Minibinder substitutions against a Brevundimonas N-acetyltransferase

A methionine near the end of one helix marked the binding site on this Brevundimonas N-acetyltransferase, with several side chains of a 71-residue minibinder gathered around it. All structures and outcomes here were computed, so each statement about binding is a prediction and not a measurement.

Target sequence: MIQFHDLADTSDEQTFDWLEHIAANLRDGDRDEMIAANPLLTIGPPDALLLLTMSVMQSEQAWVITDQDEPVCIFGCAPEGIVWMMGTPGMWKPRPAAVVAKATAAYVERLHERWPCLWNWVDARNVQSARWLRWSGFEIADVDPRHGREQRLFIKFTHTNREGPTHL

Starting binder: MSKSDKKKQYRILFIFAIEILKEKIKKFGKKGEDFEDFDFEEILEKMENFTLEELMEAFKKLFRIFKSLLR

This is the structural model for those sequences.
Amino acid sequence: MIQFHDLADTSDEQTFDWLEHIAANLRDGDRDEMIAANPLLTIGPPDALLLLTMSVMQSEQAWVITDQDEPVCIFGCAPEGIVWMMGTPGMWKPRPAAVVAKATAAYVERLHERWPCLWNWVDARNVQSARWLRWSGFEIADVDPRHGREQRLFIKFTHTNREGPTHL
Amino acid sequence: MSKSDKKKQYRILFIFAIEILKEKIKKFGKKGEDFEDFDFEEILEKMENFTLEELMEAFKKLFRIFKSLLR
Repeated sequence: MIQFHDLADTSDEQTFDWLEHIAANLRDGDRDEMIAANPLLTIGPPDALLLLTMSVMQSEQAWVITDQDEPVCIFGCAPEGIVWMMGTPGMWKPRPAAVVAKATAAYVERLHERWPCLWNWVDARNVQSARWLRWSGFEIADVDPRHGREQRLFIKFTHTNREGPTHL
Repeated sequence: MSKSDKKKQYRILFIFAIEILKEKIKKFGKKGEDFEDFDFEEILEKMENFTLEELMEAFKKLFRIFKSLLR
């Protein structure tokens, strides 16, 4: 059974256990992106658990997705409208991917209750995430050929709440 | 990665996390509970003498505070 868990309603112990598991088992595309984008860590390879915890600390909303009892994805939104998602290979198995795909529109709508524009930069090498964002209705808004610590090609994706902008 | 390198990463991110927390407290000013007495400068000063294990535990405590602010 695929379940979405709001971290605001999850125990601290369970949250730490999930973060440790996801950090240790990040799929290659998300790990590579995390390393490439982080401008703050200059000594040794970045600690994925530290970077995941920082993503949660920056966020106002965050969720973990489980398949049975296995955490497969963590995602959230930080001010102002910065959406992020990191997963294990388990997230991209057919059944978890299909369930999350069906739920995406509802979560995008919930996030738009707070922020009229949702956005982030995605490493062009992270093809699964870029494809997912395009499929979810995000549009390419910008390209940075030398983004982050590794100076890699990143693509800015945005999703705007089309009903919201009309005043009057 | 060496313990020394990992200590440096924890220290850098802890400092950055403290700045984020200051902004959250300032912006949201909520909870009624008082973060006014929280002496961030004293904490940062004490951290210079922490072992790696102490830094990791302090980071966990800081994370719990942030988690309590979700939503």

That methionine, the target's Met57, formed a nonpolar patch with Leu50 and Met54. The binder's first helix ran from this patch to the target loop spanning Leu40 to Asp47, while its fourth helix and tail reached toward the target's Asp12 and Glu60. The starting binder served as the initial working design.

In round 1, predicted affinity for the L13N/F63Y variant fell sharply. In the first helix, Leu13 had touched the target's Leu40, Leu41, Leu50 and Met54, but Asn13 kept only Leu50. In the fourth, Phe63 had nestled among the target's Thr15, Phe16, Leu19, Thr53, Val56 and Met57, but Tyr63 kept only Leu19 and Thr53. Both substitutions probably put polar groups into greasy surroundings.

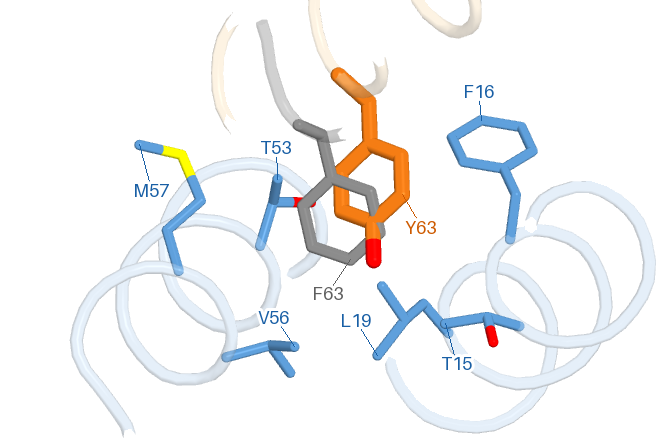
F63Y beside the target's Phe16, Leu19, Thr53 and Met57, with the old side chain gray, the new one orange and target residues blue. The close-ups each come from a single predicted structure, whose polar contacts are dashed; some don't hold up in repeat predictions, and the text doesn't count them.

Round 2 checked F66Y/L70Q in silico, and it looked like a major downgrade. The binder's Phe66 had rested on the target's Met57, and Leu70, in the tail, on Leu7, Ala8, Glu60 and Gln61. The variant found no reliable placement, so its contacts offered no explanation.

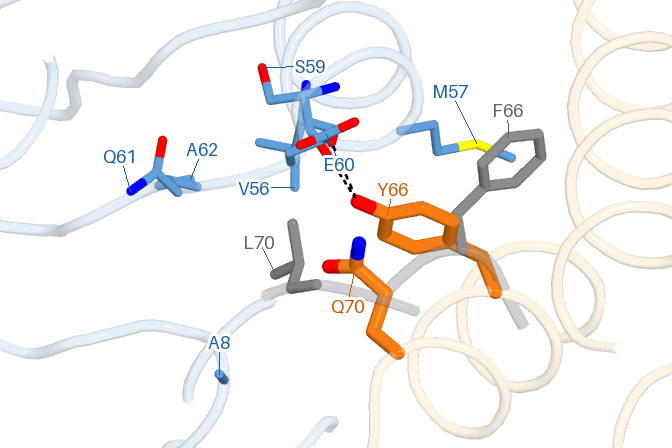
F66Y/L70Q near the target's Ala8, Met57, Glu60 and Gln61.

With K6E/L70Y in round 3, modeled binding dropped steeply, again without a trustworthy pose. The binder's Lys6 had formed a salt bridge with the target's Asp47, which a glutamate might repel. Tyrosine also brought bulk and a hydroxyl to the niche Leu70 had filled.

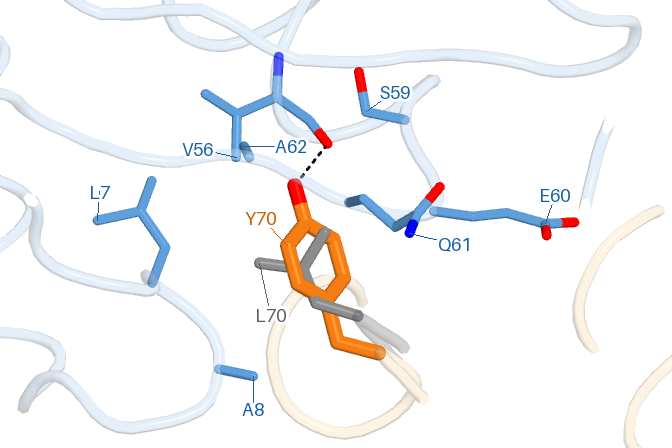
L70Y near the target's Leu7, Ala8, Glu60 and Gln61.

According to the prediction in round 4, K24R/F66Y made the binder worse at holding the target. Arg24 kept the lysine's hydrogen bond to the target's Ser59 backbone and added one to Met57. Tyr66 stayed on Met57 and bonded to the Val56 and Ser59 backbones. However, the binder's Leu70 left the target's Glu60 and Gln61, and Arg64 lost its salt bridge to Asp12, perhaps outweighing the gains. Since Tyr66 allowed a pose here, L70Q became the likelier culprit in round 2.

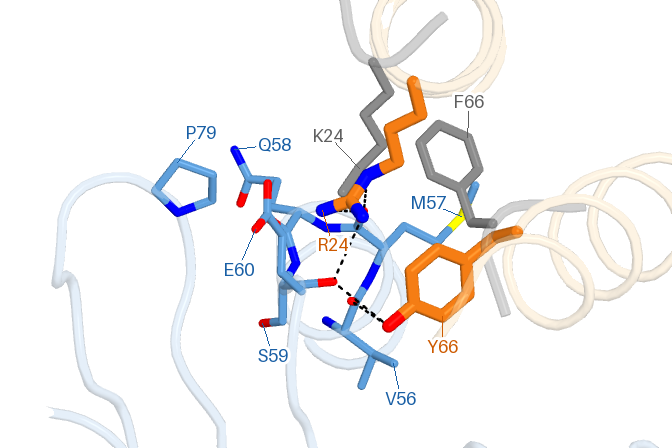
K24R/F66Y beside the target's Val56, Met57, Ser59 and Glu60.

For F28Y/L70E in round 5, expected binding was far weaker than the working design's, and the pose was uncertain. The binder's Phe28 had made no consistent target contact. Suspicion therefore fell on position 70, where a negative charge replaced a leucine next to the target's Glu60.

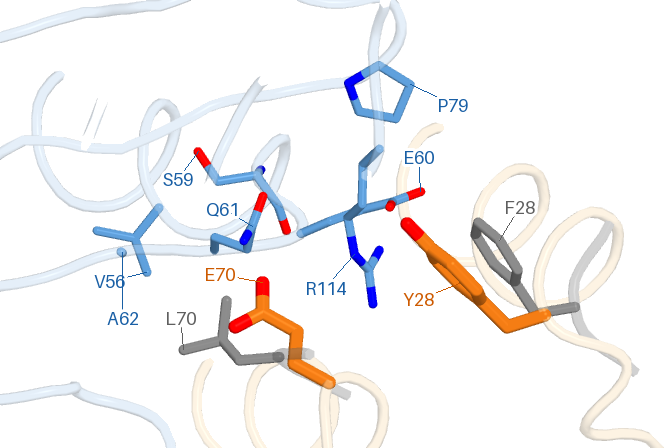
F28Y/L70E laid onto the earlier design's pose, near the target's Val56, Glu60 and Gln61.

Predicted affinity for L70Q/R71K in round 6 went down heavily, with no dependable pose. The binder's Arg71 had bonded to the target's Glu60 backbone to backbone, which lysine could also do. Losing the nonpolar Leu70 seemed the more plausible cause.

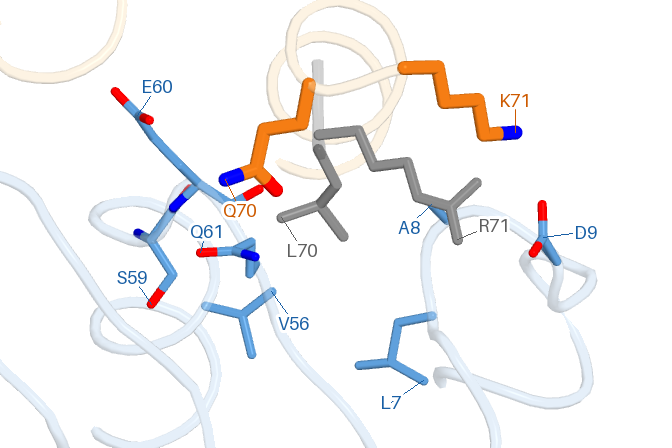
L70Q/R71K laid onto the earlier design's pose, near the target's Leu7, Ala8 and Glu60.

Round 7 checked L13F/F16W in silico, and it looked like an upgrade. Phe13 gave up the target's Leu41 but held Leu40, Leu50 and Met54 and reached Pro46 and Leu51. Trp16 retained the target's Leu40 and Met54 and added Pro39. The binder's Ile12 also settled on Leu40, although the Lys6 salt bridge disappeared. Broader nonpolar coverage may have explained the gain, and both substitutions entered the working design.

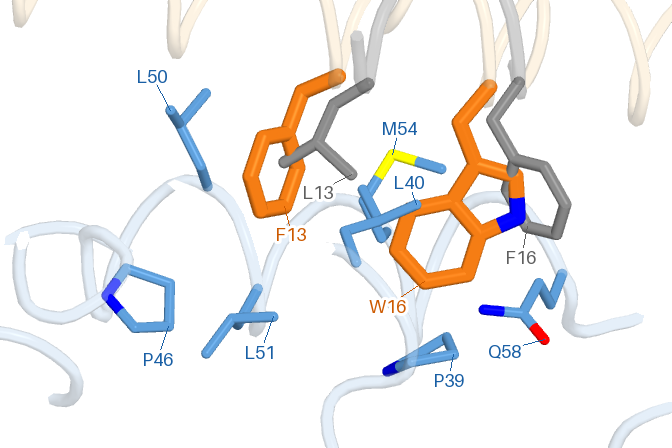
L13F/F16W among the target's Pro39, Leu40, Pro46, Leu50, Leu51 and Met54.

With A17D/F59V in round 8, modeled binding fell a long way. The binder's Ala17 had touched the target's Met54, whereas Asp17 made a backbone hydrogen bond to Gln58. Val59 kept the phenylalanine's contacts with the target's Leu50, Thr53 and Met57 but also lost Met54. The pose shifted, possibly because a new charge and a smaller side chain both suited this patch poorly.

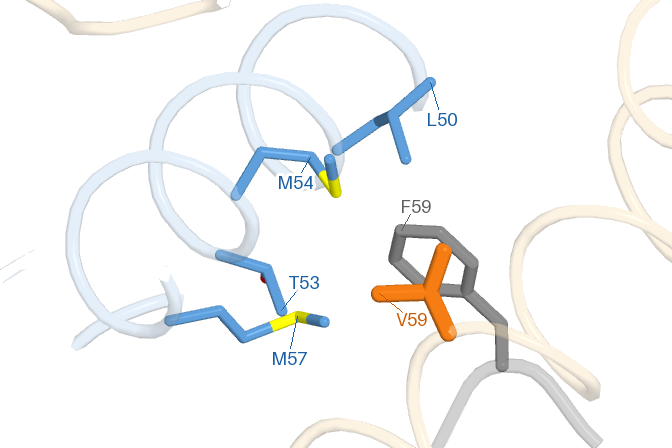
F59V beside the target's Leu50, Thr53, Met54 and Met57.

According to the prediction in round 9, A17I/F63I left the binder much worse at gripping the target. Ile17 added the target's Met57 to the alanine's Met54 contact, but Ile63 touched only the target's Phe16. Together with round 1, this suggested that the pocket around position 63 favored a flat ring without a polar tip.

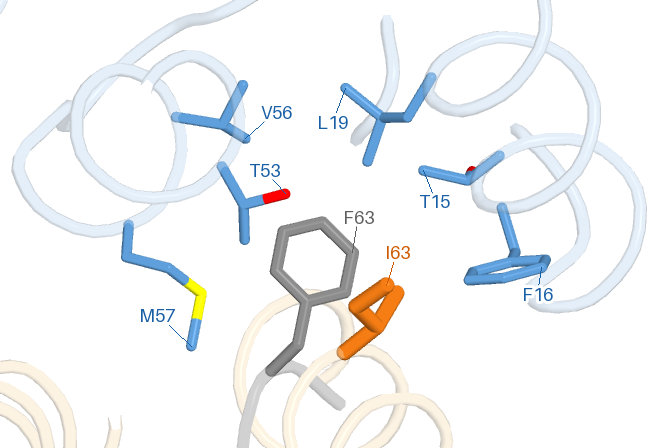
F63I beside the target's Thr15, Phe16, Leu19, Thr53, Val56 and Met57.

For F13P/F59H in round 10, expected binding was weaker than the working design's. His59 preserved the phenylalanine's contacts and added a hydrogen bond to the target's Thr53. Pro13 kept only the target's Leu50 and Met54, and the binder's Ile12 left Leu40. Proline may have strained the helix, though the more polar histidine could also have cost something.

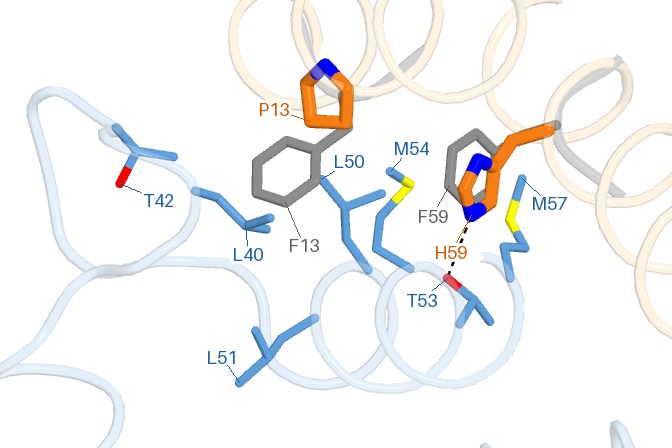
F13P/F59H near the target's Leu40, Leu50, Thr53 and Met54.

Predicted affinity for Q9K/I20N in round 11 went down. The binder's Gln9 had touched the target's Pro46 and bonded to the Asp47 backbone, while Lys9 bonded to the Pro45 backbone instead. Asn20 only grazed the target's Gln58, where Ile20 had rested. The binder's Phe13 also lost the target's Pro46 and Leu51, hinting that the first helix sat less snugly.

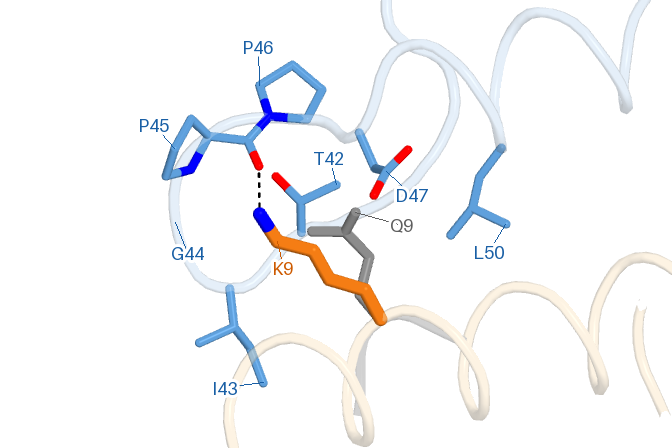
Q9K beside the target's Pro45, Pro46 and Asp47.

Round 12 checked L70F/R71I in silico, and it looked like a wash. Phe70 left the leucine's niche and merely brushed the target's Ser59 and Glu60. Ile71 gave up the arginine's bonds to Glu60 and its like-charge encounter with the target's Arg114, and settled on Leu7, Ala8 and Val56. It appeared to take over the role of Leu70, but the pair was not kept.

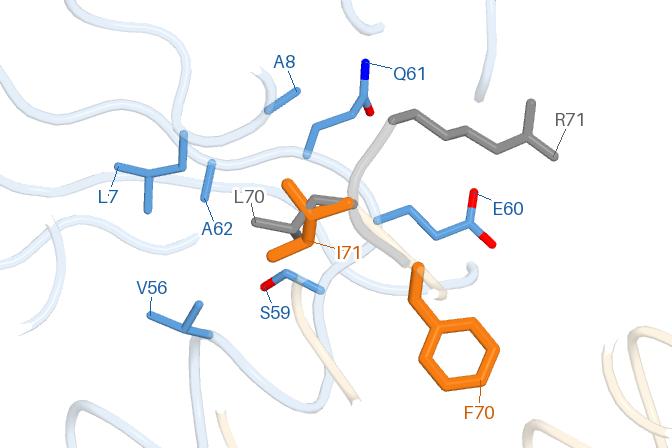
L70F/R71I near the target's Leu7, Ala8, Val56 and Glu60.

With Q9N/I20L in round 13, modeled binding stayed put, as did the working design. The shorter Asn9 traded the target's Pro46 and Asp47 for Thr42 and Ile43, bonding to the Ile43 backbone. Leu20 kept the target's Gln58 and added Met57. These conservative changes seemed to exchange contacts for others of similar worth.

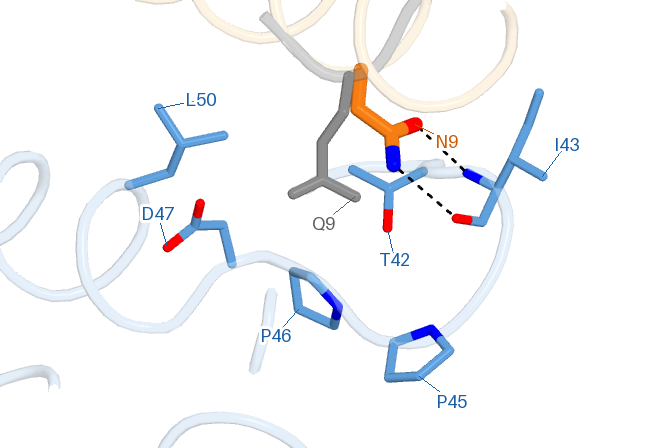
Q9N beside the target's Thr42, Ile43, Pro46 and Asp47.

According to the prediction in round 14, D5E/F13V made the binder better at holding the target. The longer Glu5 lay against the target's Ile43, which Asp5 had only skimmed. Val13 kept the target's Leu50 and Met54, lost Leu40, Pro46 and Leu51, and gained Leu41. The binder's Gln9 and Ile12 also reached Leu41, and Trp16 moved from Pro39 to Met57. The helix may have seated better against the loop, and both substitutions were carried forward.

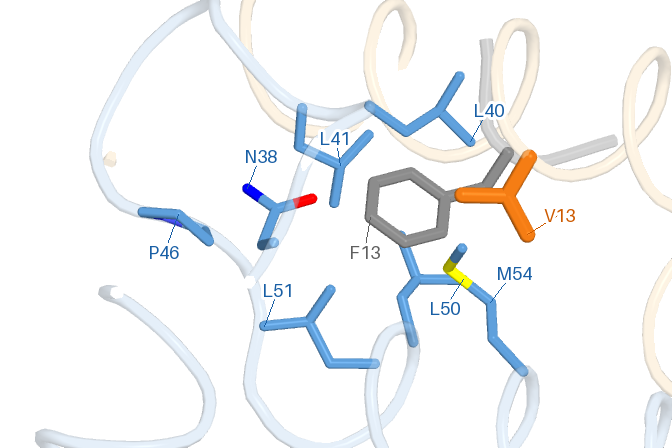
F13V among the target's Leu40, Leu41, Leu50 and Met54.

For V13F/F14V in round 15, expected binding was on par with the working design's, which was retained. Phe13 recovered the target's Leu40, Pro46 and Leu51 at the expense of Leu41, and the binder's Gln9 lost its bond to the Ile43 backbone. Position 14 had no lasting target contact with either residue. The tie cautioned against crediting valine alone for round 14.

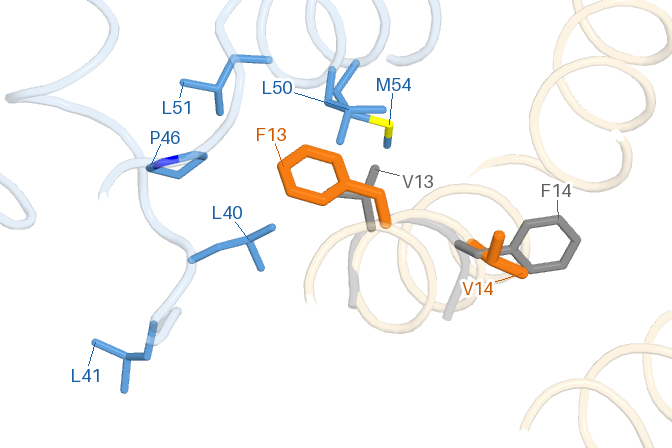
V13F/F14V near the target's Leu40, Leu41, Pro46 and Leu51.

Predicted affinity for Q9N/I12E in round 16 declined. Gln9 had bonded to the backbones of the target's Ile43, Pro45 and Asp47, whereas Asn9 merely touched Leu41. Glu12 kept the target's Leu41 and formed hydrogen bonds with Thr42, but lost the isoleucine's contact with Leu40. Since Asn9 had been tolerated in round 13, the charge at position 12 may have contributed.

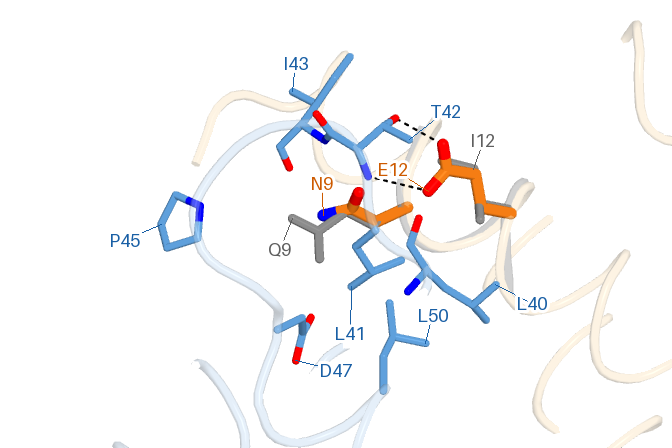
Q9N/I12E beside the target's Leu40, Leu41, Thr42 and Ile43.

The best design overall came from round 14 and differed from the start by D5E/L13V/F16W. It had a confidently modeled interface and was predicted to bind better than the starting binder.

Final binder: MSKSEKKKQYRIVFIWAIEILKEKIKKFGKKGEDFEDFDFEEILEKMENFTLEELMEAFKKLFRIFKSLLR

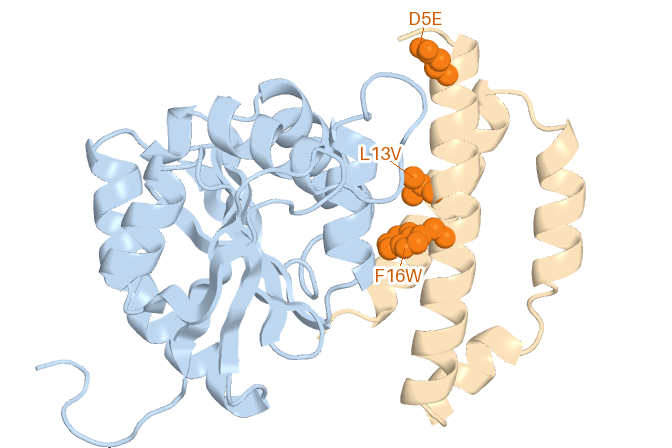
The whole final complex, with the target pale blue, the binder pale orange and the side chains differing from the start as orange spheres.

Substitutions always came in pairs, so preferences at single positions remained inferences. The predictions favored nonpolar cover for the target's Leu40, Leu41, Leu50, Met54 and Met57. On the binder, that meant Ile12, valine or phenylalanine at 13, Trp16, and Phe59, with Phe63 filling the pocket by the target's Leu19 and Val56. They also favored an aliphatic tail residue, Leu70 or Ile71, against the target's Leu7 and Ala8. At the loop, the preferred design used the binder's Gln9 for backbone hydrogen bonds and Glu5 to reach the target's Ile43.

The predictions disfavored variants carrying polar or charged residues at binder positions 12, 13, 17, 20 and 70, lysine at 9, proline at 13, or replacements for Phe59 and Phe63. New hydrogen bonds did not appear to make up for lost nonpolar packing.